Fitting a nanobody to the helix and strand of HemP

A single tryptophan, the only one in the sequence, marks the binding site considered here on the hemin uptake protein HemP from Hyphomicrobiales. It lies in a β-strand, and the site extends from that strand across a short glycine-rich loop to a helix. The binder is a nanobody of 125 residues. All structures and effects described here are computed, not measured: each effect comes from comparing how a structure prediction model scores the interfaces of two designs.

The target sequence is: MIEYQPRYQTRTDEMVAELRKAAGAAAPMDPKLVIKRKTAEIATAMALLHGGDWRVQVDHHAGMVLVVRR

The starting nanobody is: QVQLVESGGGVVQPGRSLRLSCAASGSISSFNVLGWYRQAPGKQRELVASILTSNGFTNYADSVKGRFTISRDNSKNTMYLQMNSLKPEDTAVYYCYASRFLSEGDDDQELKSYWGQGTQVTVSS

Here is the predicted structure of the unmutated complex.
């Protein structure tokens, strides 16, 4: 199981993630939140490897997920 | 406003070492990726090294692997590039960069890069 979470925007989110990690369990998540986190991780990995600006666009109606260089 | 300032460049002989520093005006822990680019005259800017702030994973260009090391000191808001065994081919302006997400939108996220002004490294005999 991957213990790391995507980078959080608030301190409260970081504290919640640390408490769940300390408990040794990952709670099930809303699929939309999973997609947000995983695509952010992909964009971050692409920036690590290649640098540059990246955009994540998710269109649930069209069924499309994009991670593209800008 | 994000400000990044490089220092430590200079003129050195082949085989010697230099350590570059990049000071940030804000907390470097707020960025997702930190790194170094370089640009030689007449060439495109290329990624040299980068580090993922969440877990410290590093990435290096093949041309510098084993010779250069990226590191950071969160308490000093500074990242470093240790450059060992320097070669004439390493001659370039070196830029630090940082990137982070601008938006909290669930379906539209932007990871944006910020750049320093550059510091010259010249390796010549």
């Amino acid at each position: 199981m991957i213990e790391y979470q995507p980078r959080y925007q608030t301190r409260t989110d970081e504290m919640v993630a640390e408490l769940r990690k300390a408990a040794g369990a990952a709670a099930p998540m809303d699929p939309k939140l999973v997609i947000k986190r995983k695509t952010a991780e992909i964009a971050t990995a692409m920036a690590l490897l290649h640098g540059g600006d990246w955009r994540v666009q998710v269109d649930h109606h069209a069924g499309m997920v994009l991670v593209v260089r800008r | 406003q994000v400000q990044l300032v490089e220092s430590g460049g200079g003129v050195v002989q082949p085989g010697r070492s230099l350590r570059l520093s990049c000071a940030a005006s804000g907390s470097i822990s707020s960025f997702n990726v930190l790194g170094w680019y370089r640009q030689a005259p007449g060439k495109q800017r290329e990624l040299v090294a980068s580090i993922l702030t969440s877990n410290g994973f590093t990435n290096y260009a093949d041309s510098v692997k084993g010779r250069f090391t990226i590191s950071r000191d969160n308490s000093k808001n500074t990242m470093y590039l240790q450059m060992n065994s320097l070669k004439p081919e390493d001659t370039a302006v070196y830029y630090c960069y940082a990137s982070r997400f601008l938006s909290e939108g669930d379906d539209d996220q932007e990871l944006k890069s910020y750049w320093g002004q550059g510091t010259q490294v010249t390796v010549s005999s």

Residues are numbered sequentially along each chain, without an antibody numbering scheme. In the starting model, the nanobody's CDR3 runs along the target strand, making backbone hydrogen bonds from Asp107, Gln109 and Leu111 to the target's Val58, Val56 and Trp54, respectively. Binder residues Val33 in CDR1 and Ser50, Leu52, Phe57 and Asn59 in CDR2 gather around Leu48 of the target helix. Each step below alters the current lead, initially this starting design, and is judged against it.

The first step is Asp108Ile + Ser113Gln, both in CDR3, and its predicted effect is strongly negative. In the lead, Asp108 forms a salt bridge with the target's Arg55, while Ser113 hydrogen bonds to Gly52 and Asp53 in the target loop. The variant cannot be placed on the target with confidence, so there are no new contacts to examine, and neither substitution can be blamed individually. The starting design is kept.

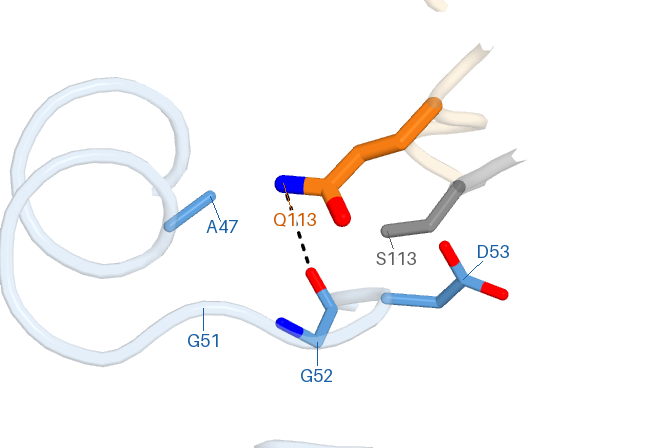
Ser113Gln beside the target's Ala47, Gly51, Gly52 and Asp53, with the old side chain in gray, the new one in orange and target residues in blue. Only one of the repeated predictions is pictured each time, with dashes for its possible hydrogen bonds; the text follows the consensus of the predictions, so the two can differ.

Next comes Tyr97Val, at the base of CDR3, which gives a clear predicted gain. The tyrosine only grazes the target's Ala47 and Gly51, and the valine makes no lasting contact. Elsewhere, the binder's Phe101 takes up packing on the target's Ala43 as Leu111 gives it up, and Glu104 loses a backbone hydrogen bond to the target's Lys36. Removing a bulky ring may let CDR3 settle differently, though the contacts offer no direct explanation. Val97 is carried forward.

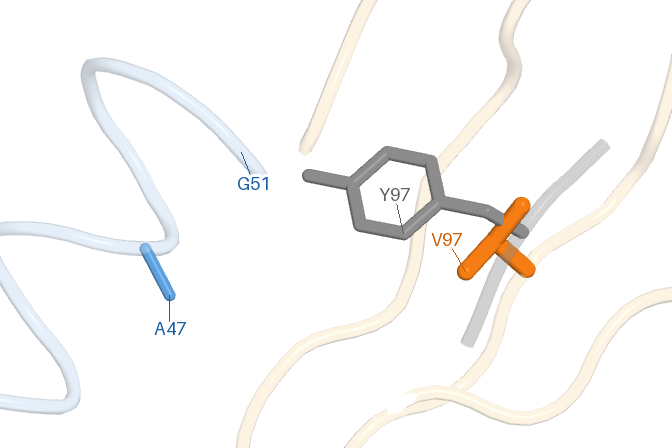
Tyr97Val, shown with Ala47 and Gly51 of the target.

With Leu111Ile in CDR3, the design is expected to be a much weaker binder. Leucine packs on the target's Trp54. Isoleucine keeps the backbone hydrogen bond to that residue, but its side chain packs on Ala43 and Thr44 of the helix instead. The two amino acids are isomers, so the likely issue is shape: isoleucine branches next to the backbone and seems unable to meet the indole ring as leucine does. Leu111 stays.

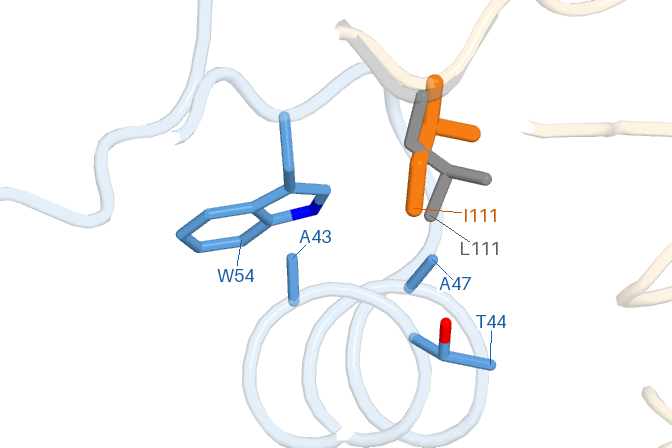
Leu111Ile among the target's Ala43, Thr44, Ala47 and Trp54.

Gln109Met, two positions earlier in the same loop, leaves the score essentially unchanged. Glutamine packs on the target's Lys36 and hydrogen bonds to its backbone. Methionine cannot make that bond, but it packs on Lys36, Ala40 and Val56 and preserves the backbone pairing with Val56. The added nonpolar contact plausibly offsets the lost polar one. The current lead retains Gln109.

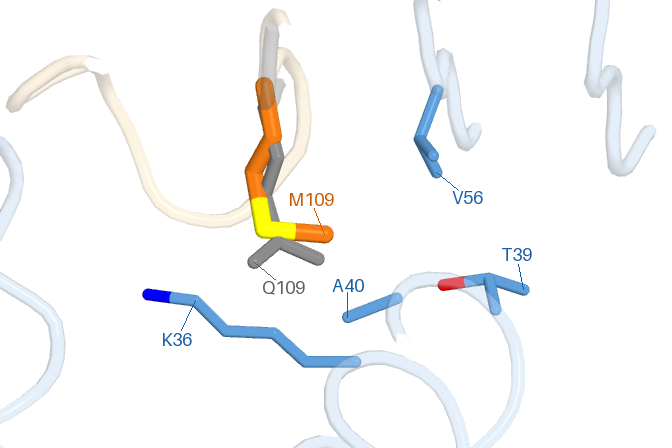
Gln109Met with the target's Lys36, Thr39, Ala40 and Val56, the old binder superimposed on the new pose.

The following step tests Asp108Ile alone, and the variant is plainly superior by the score. The salt bridge from Asp108 to the target's Arg55 gives way to packing of isoleucine on that arginine, whose long side chain offers a nonpolar surface as well as a charge. Meanwhile the binder's Glu110 gains both packing and a salt bridge with Arg55. The arginine thus keeps an acidic partner and acquires a hydrophobic neighbor, which may account for the gain. Ile108 joins Val97 in the current lead.

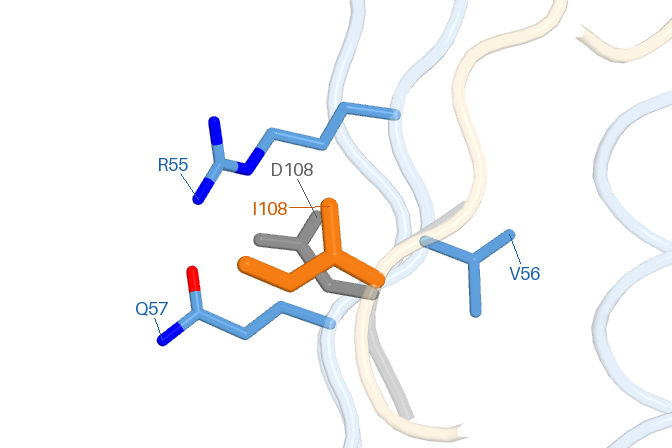
Asp108Ile next to the target's Arg55, Val56 and Gln57, with the old binder overlaid on the new pose.

Glu110Asp shortens a CDR3 side chain by one methylene group and brings a large predicted loss. Glutamate both lies against the target's Arg55 and pairs with its charge, whereas the aspartate variant yields no reliable model of the complex. Since the charge is conserved, reach is the probable difference, and it may matter especially now that position 108 is no longer acidic. Glu110 is retained.

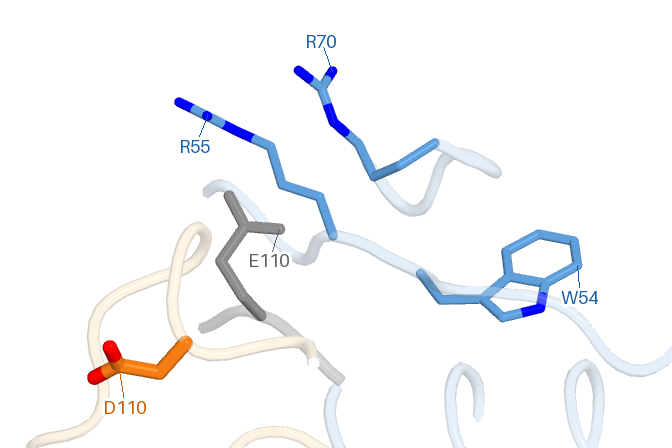
Glu110Asp near the target's Trp54, Arg55 and Arg70, with the variant placed on the earlier design's pose.

For Ser50Met + Phe101Ser, in CDR2 and CDR3 respectively, the predicted effect is sharply negative. In the lead, Ser50 packs on the target's Leu48 and hydrogen bonds to its backbone, and Phe101 covers Ala40 and Ala43 on the same helix. The variant has no trustworthy binding orientation. Methionine removes a hydroxyl and adds bulk, while serine removes a ring suited to lying over small alanines. Either could be responsible, and neither is adopted.

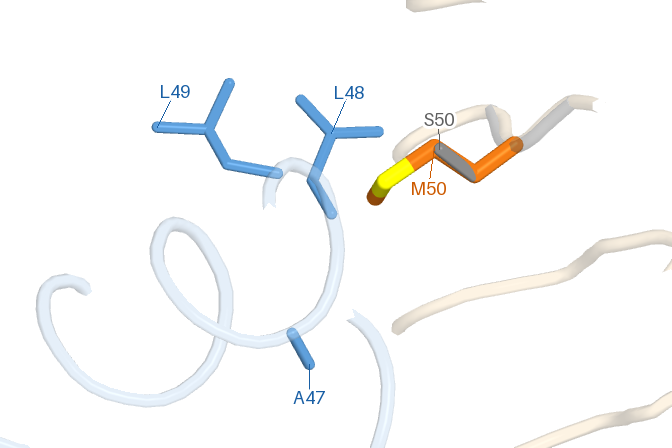
Ser50Met by the target's Ala47, Leu48 and Leu49, with the variant superimposed on the earlier design's pose.

The pair Ser50Pro + Leu111Ile is far inferior by the score. The lead's contacts from Ser50 to the target's Leu48 and from Leu111 to Trp54 have no counterparts to inspect, because the model again finds no convincing placement. Proline lacks serine's hydroxyl and constrains the backbone, but Leu111Ile has already produced a large predicted loss on its own, so this step says little about proline itself. The lead is unchanged.

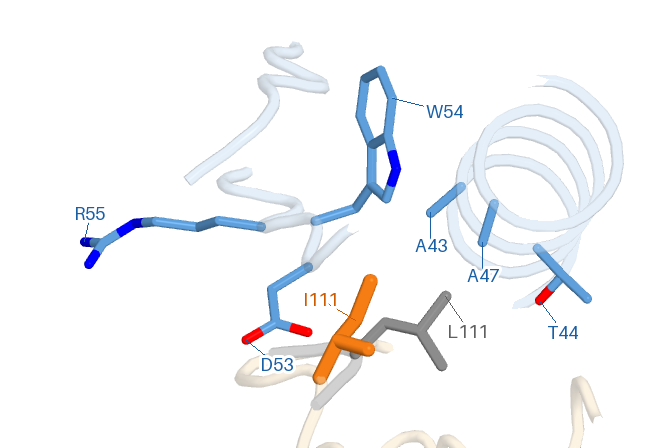
Leu111Ile with the target's Ala43, Thr44, Ala47, Asp53, Trp54 and Arg55, the variant overlaid on the earlier design's pose.

Ile108Val has a roughly neutral predicted effect. Where isoleucine packs on the target's Arg55, the smaller valine merely brushes Arg55, Val56 and Gln57. This refines the reading of Asp108Ile: close packing at this position seems dispensable. The earlier gain may owe more to removing the aspartate, or to the preference of both isoleucine and valine for strand conformations. Ile108 remains in place.

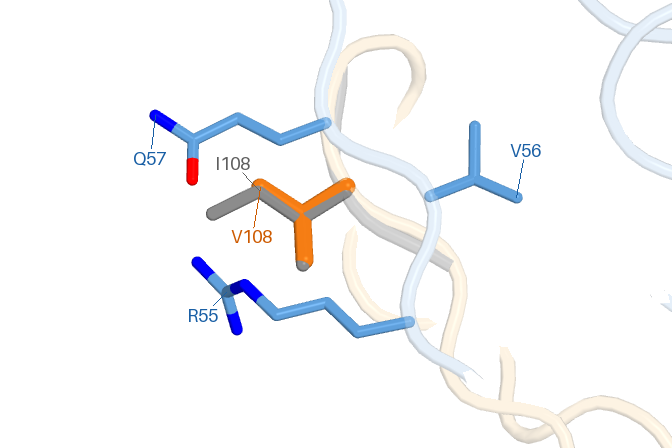
Ile108Val alongside Arg55, Val56 and Gln57 of the target.

The step Gly105Thr + Ser113Gln, both in CDR3, yields a design that is expected to be a stronger binder. Position 105 has no persistent target contact with either residue. At position 113, serine's side-chain hydrogen bond to the target's Asp53 is replaced by glutamine packing on Gly52 and hydrogen bonding to its backbone, while the binder's backbone bond to Asp53 persists. The binder's Val33, Gln109 and Leu111 also gain packing on the target's Leu48, Val56 and Ala43, respectively, although Asn59 loses a hydrogen bond to the backbone of Leu49.

Glutamine may suit the exposed backbone of the target loop, and threonine may stiffen CDR3, but the credit cannot be divided. Both are carried forward. The current lead now includes the two substitutions that fared so poorly in the first step, here accompanied by Val97 and Thr105. The contacts do not explain the reversal, which cautions against judging a substitution from one background.

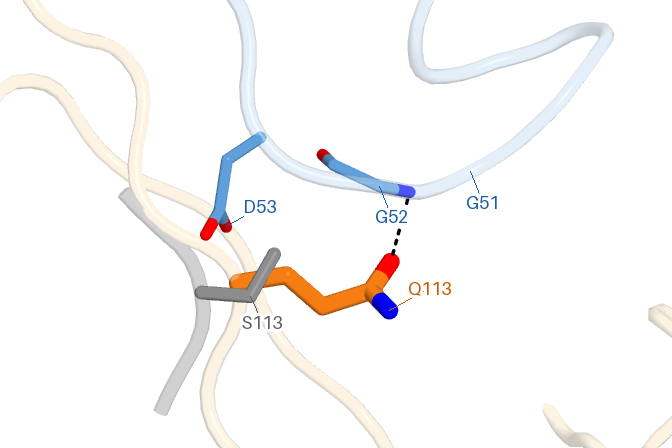
Ser113Gln at the target loop formed by Gly51, Gly52 and Asp53.

In CDR2, Ile51Thr makes no appreciable difference to the score. Both side chains have only glancing contact with the target's Leu48, which probably explains why a more polar residue is tolerated. The binder's Asn59 loses its hydrogen bond to Leu48 and its packing on Leu49 without an evident penalty. The substitution is not taken up.

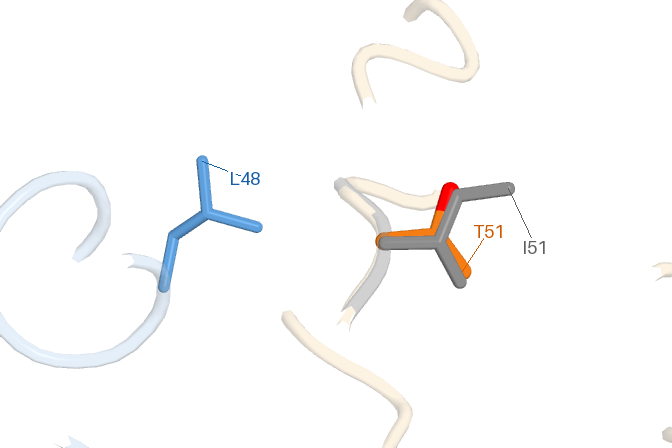
Ile51Thr and the target's Leu48.

Ile51Phe puts a larger residue at the same position, and the prediction is again about level with the lead. The ring hardly reaches the target's Leu48, and the binder's Asn59 loses its packing on Leu48 and Leu49. With small polar and large aromatic residues both accepted, position 51 appears to contribute little to recognition. Ile51 is kept.

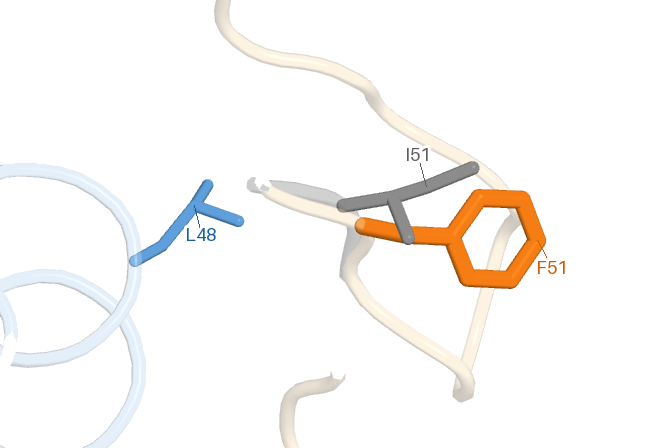
Ile51Phe, drawn with Leu48 of the target.

At the neighboring position, Leu52Thr causes a large predicted loss. Leucine packs on the target's Leu48, whereas threonine makes no stable contact, and the surrounding interface rearranges. The binder loses the contacts of Val33 with Ala47, Leu47 with His50, and Ser50 with the backbone of Leu48. Instead, its Asn32 and Val33 meet the target's Thr44, and its Tyr37 hydrogen bonds to the backbone of Leu48. Packing between the two leucines probably helps hold the nanobody in position on the helix. Leu52 stays.

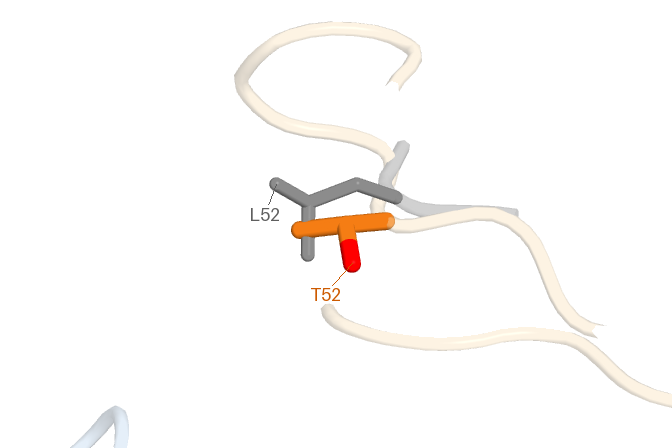
Leu52Thr, with the old binder superimposed on the new pose and no target residue near enough to draw.

The CDR2 variant Phe57Gln is inferior by the score, clearly but less severely. Phenylalanine makes only marginal contact with the target's Leu48 in the current lead, and glutamine makes none that lasts. Even so, the same rearrangement appears, with Val33 moving from the target's Ala47 to Thr44 and Ser50 losing its hydrogen bond. The ring may support the nonpolar cluster around Leu48 more than its slight direct contact suggests. Phe57 is retained.

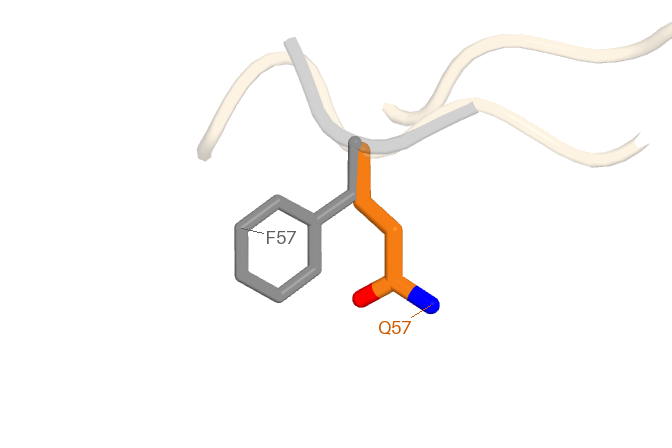
Phe57Gln, with the old binder overlaid on the new pose and no target residue within drawing range.

Asn59Asp, also in CDR2, is expected to be a far weaker binder. Asparagine hydrogen bonds to the backbone of the target's Leu48 and packs on Leu48 and Leu49. Aspartate keeps none of these contacts, and the binder shifts in much the same way. Backbone carbonyls at the end of a helix favor hydrogen bond donors, which an amide supplies and a carboxylate does not. Because Ile51Thr lost this bond at no apparent cost, however, the new negative charge may be the greater problem. The lead keeps Asn59.

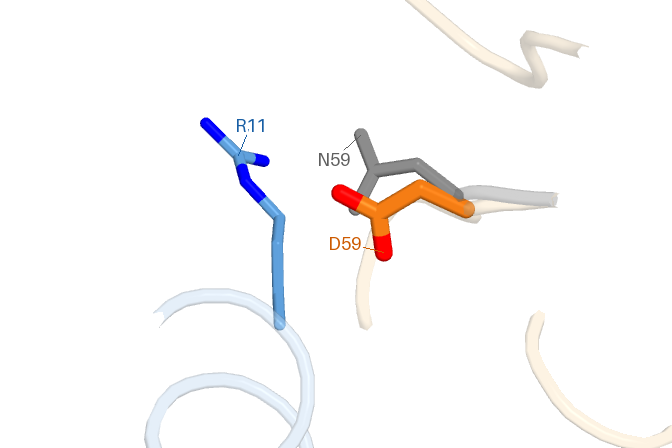
Asn59Asp with the target's Arg11, the old binder laid over the new pose.

Combining CDR2 and CDR3 changes, Ser50Trp + Gln113Asn has a strongly negative predicted effect. Tryptophan still packs on the target's Leu48 but lacks serine's hydrogen bond, and the binder's Leu52 loses its own contact with Leu48 as Val33 shifts to Thr44. The shorter Asn113 keeps the backbone bond to the target's Asp53 but no longer engages Gly52. Crowding at the helix and insufficient reach at the loop are both plausible causes, and this step cannot separate them. Both substitutions are set aside.

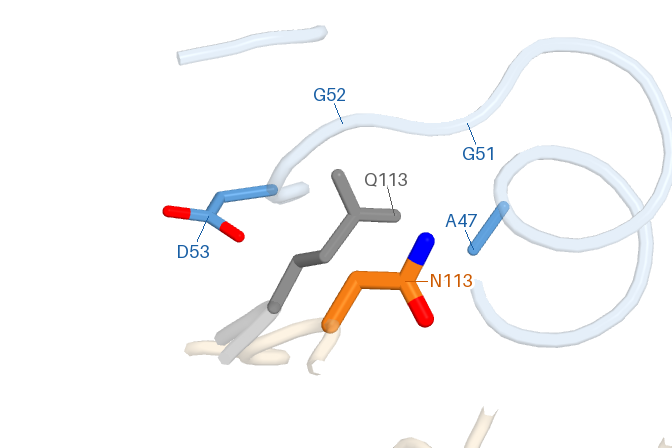
Gln113Asn near the target's Ala47, Gly51, Gly52 and Asp53.

Gln113Glu gives neither a predicted gain nor a predicted loss. Glutamate is modelled with the same contacts as glutamine, packing on the target's Gly52, hydrogen bonding to its backbone and retaining the main-chain bond to Asp53. Length and shape therefore seem to count for more than charge here. Gln113 remains.

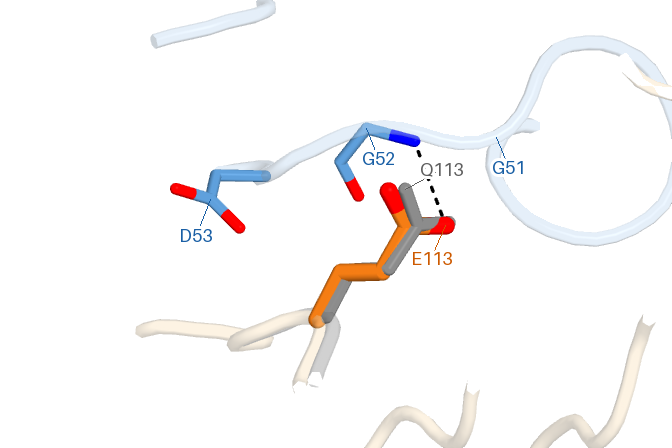
Gln113Glu beside Gly51, Gly52 and Asp53 of the target.

The best design overall carries Tyr97Val + Gly105Thr + Asp108Ile + Ser113Gln. It is far superior to the starting nanobody by the score, and its interface is predicted with confidence.

Its sequence is: QVQLVESGGGVVQPGRSLRLSCAASGSISSFNVLGWYRQAPGKQRELVASILTSNGFTNYADSVKGRFTISRDNSKNTMYLQMNSLKPEDTAVYYCVASRFLSETDDIQELKQYWGQGTQVTVSS

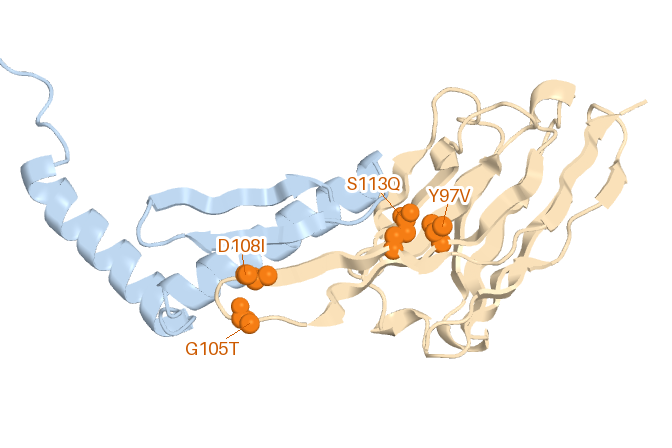
The whole final complex, with the target in pale blue, the binder in pale orange and the side chains that differ from the start as orange spheres.

The predictions favor a binder that holds both the strand and the helix of HemP. Along the strand, binder positions 107, 109 and 111 pair with the backbone of the target's Val58, Val56 and Trp54. Position 111 favors leucine against Trp54, and position 110 favors a full-length glutamate for Arg55. Position 108 does well with isoleucine or valine, and position 109 accepts glutamine or methionine. At the target loop, Lys112 forms a salt bridge with Asp53, although it is never varied, and glutamine or glutamate at 113 reaches Gly52. Just outside the interface, valine is preferred to tyrosine at 97, while position 51 is permissive.

On the helix, the predictions favor surrounding the target's Leu48 with the nonpolar Val33 and Leu52, backed by Phe57, and offering its backbone the neutral hydrogen bond donors Ser50 and Asn59. Phe101 covers the target's Ala40 farther along. They disfavor isoleucine at 111, a shortened acid at 110, polar replacements at 52 or 57, and a negative charge at 59. Replacing Ser50 or Phe101 also looks risky, though that evidence comes only from paired substitutions.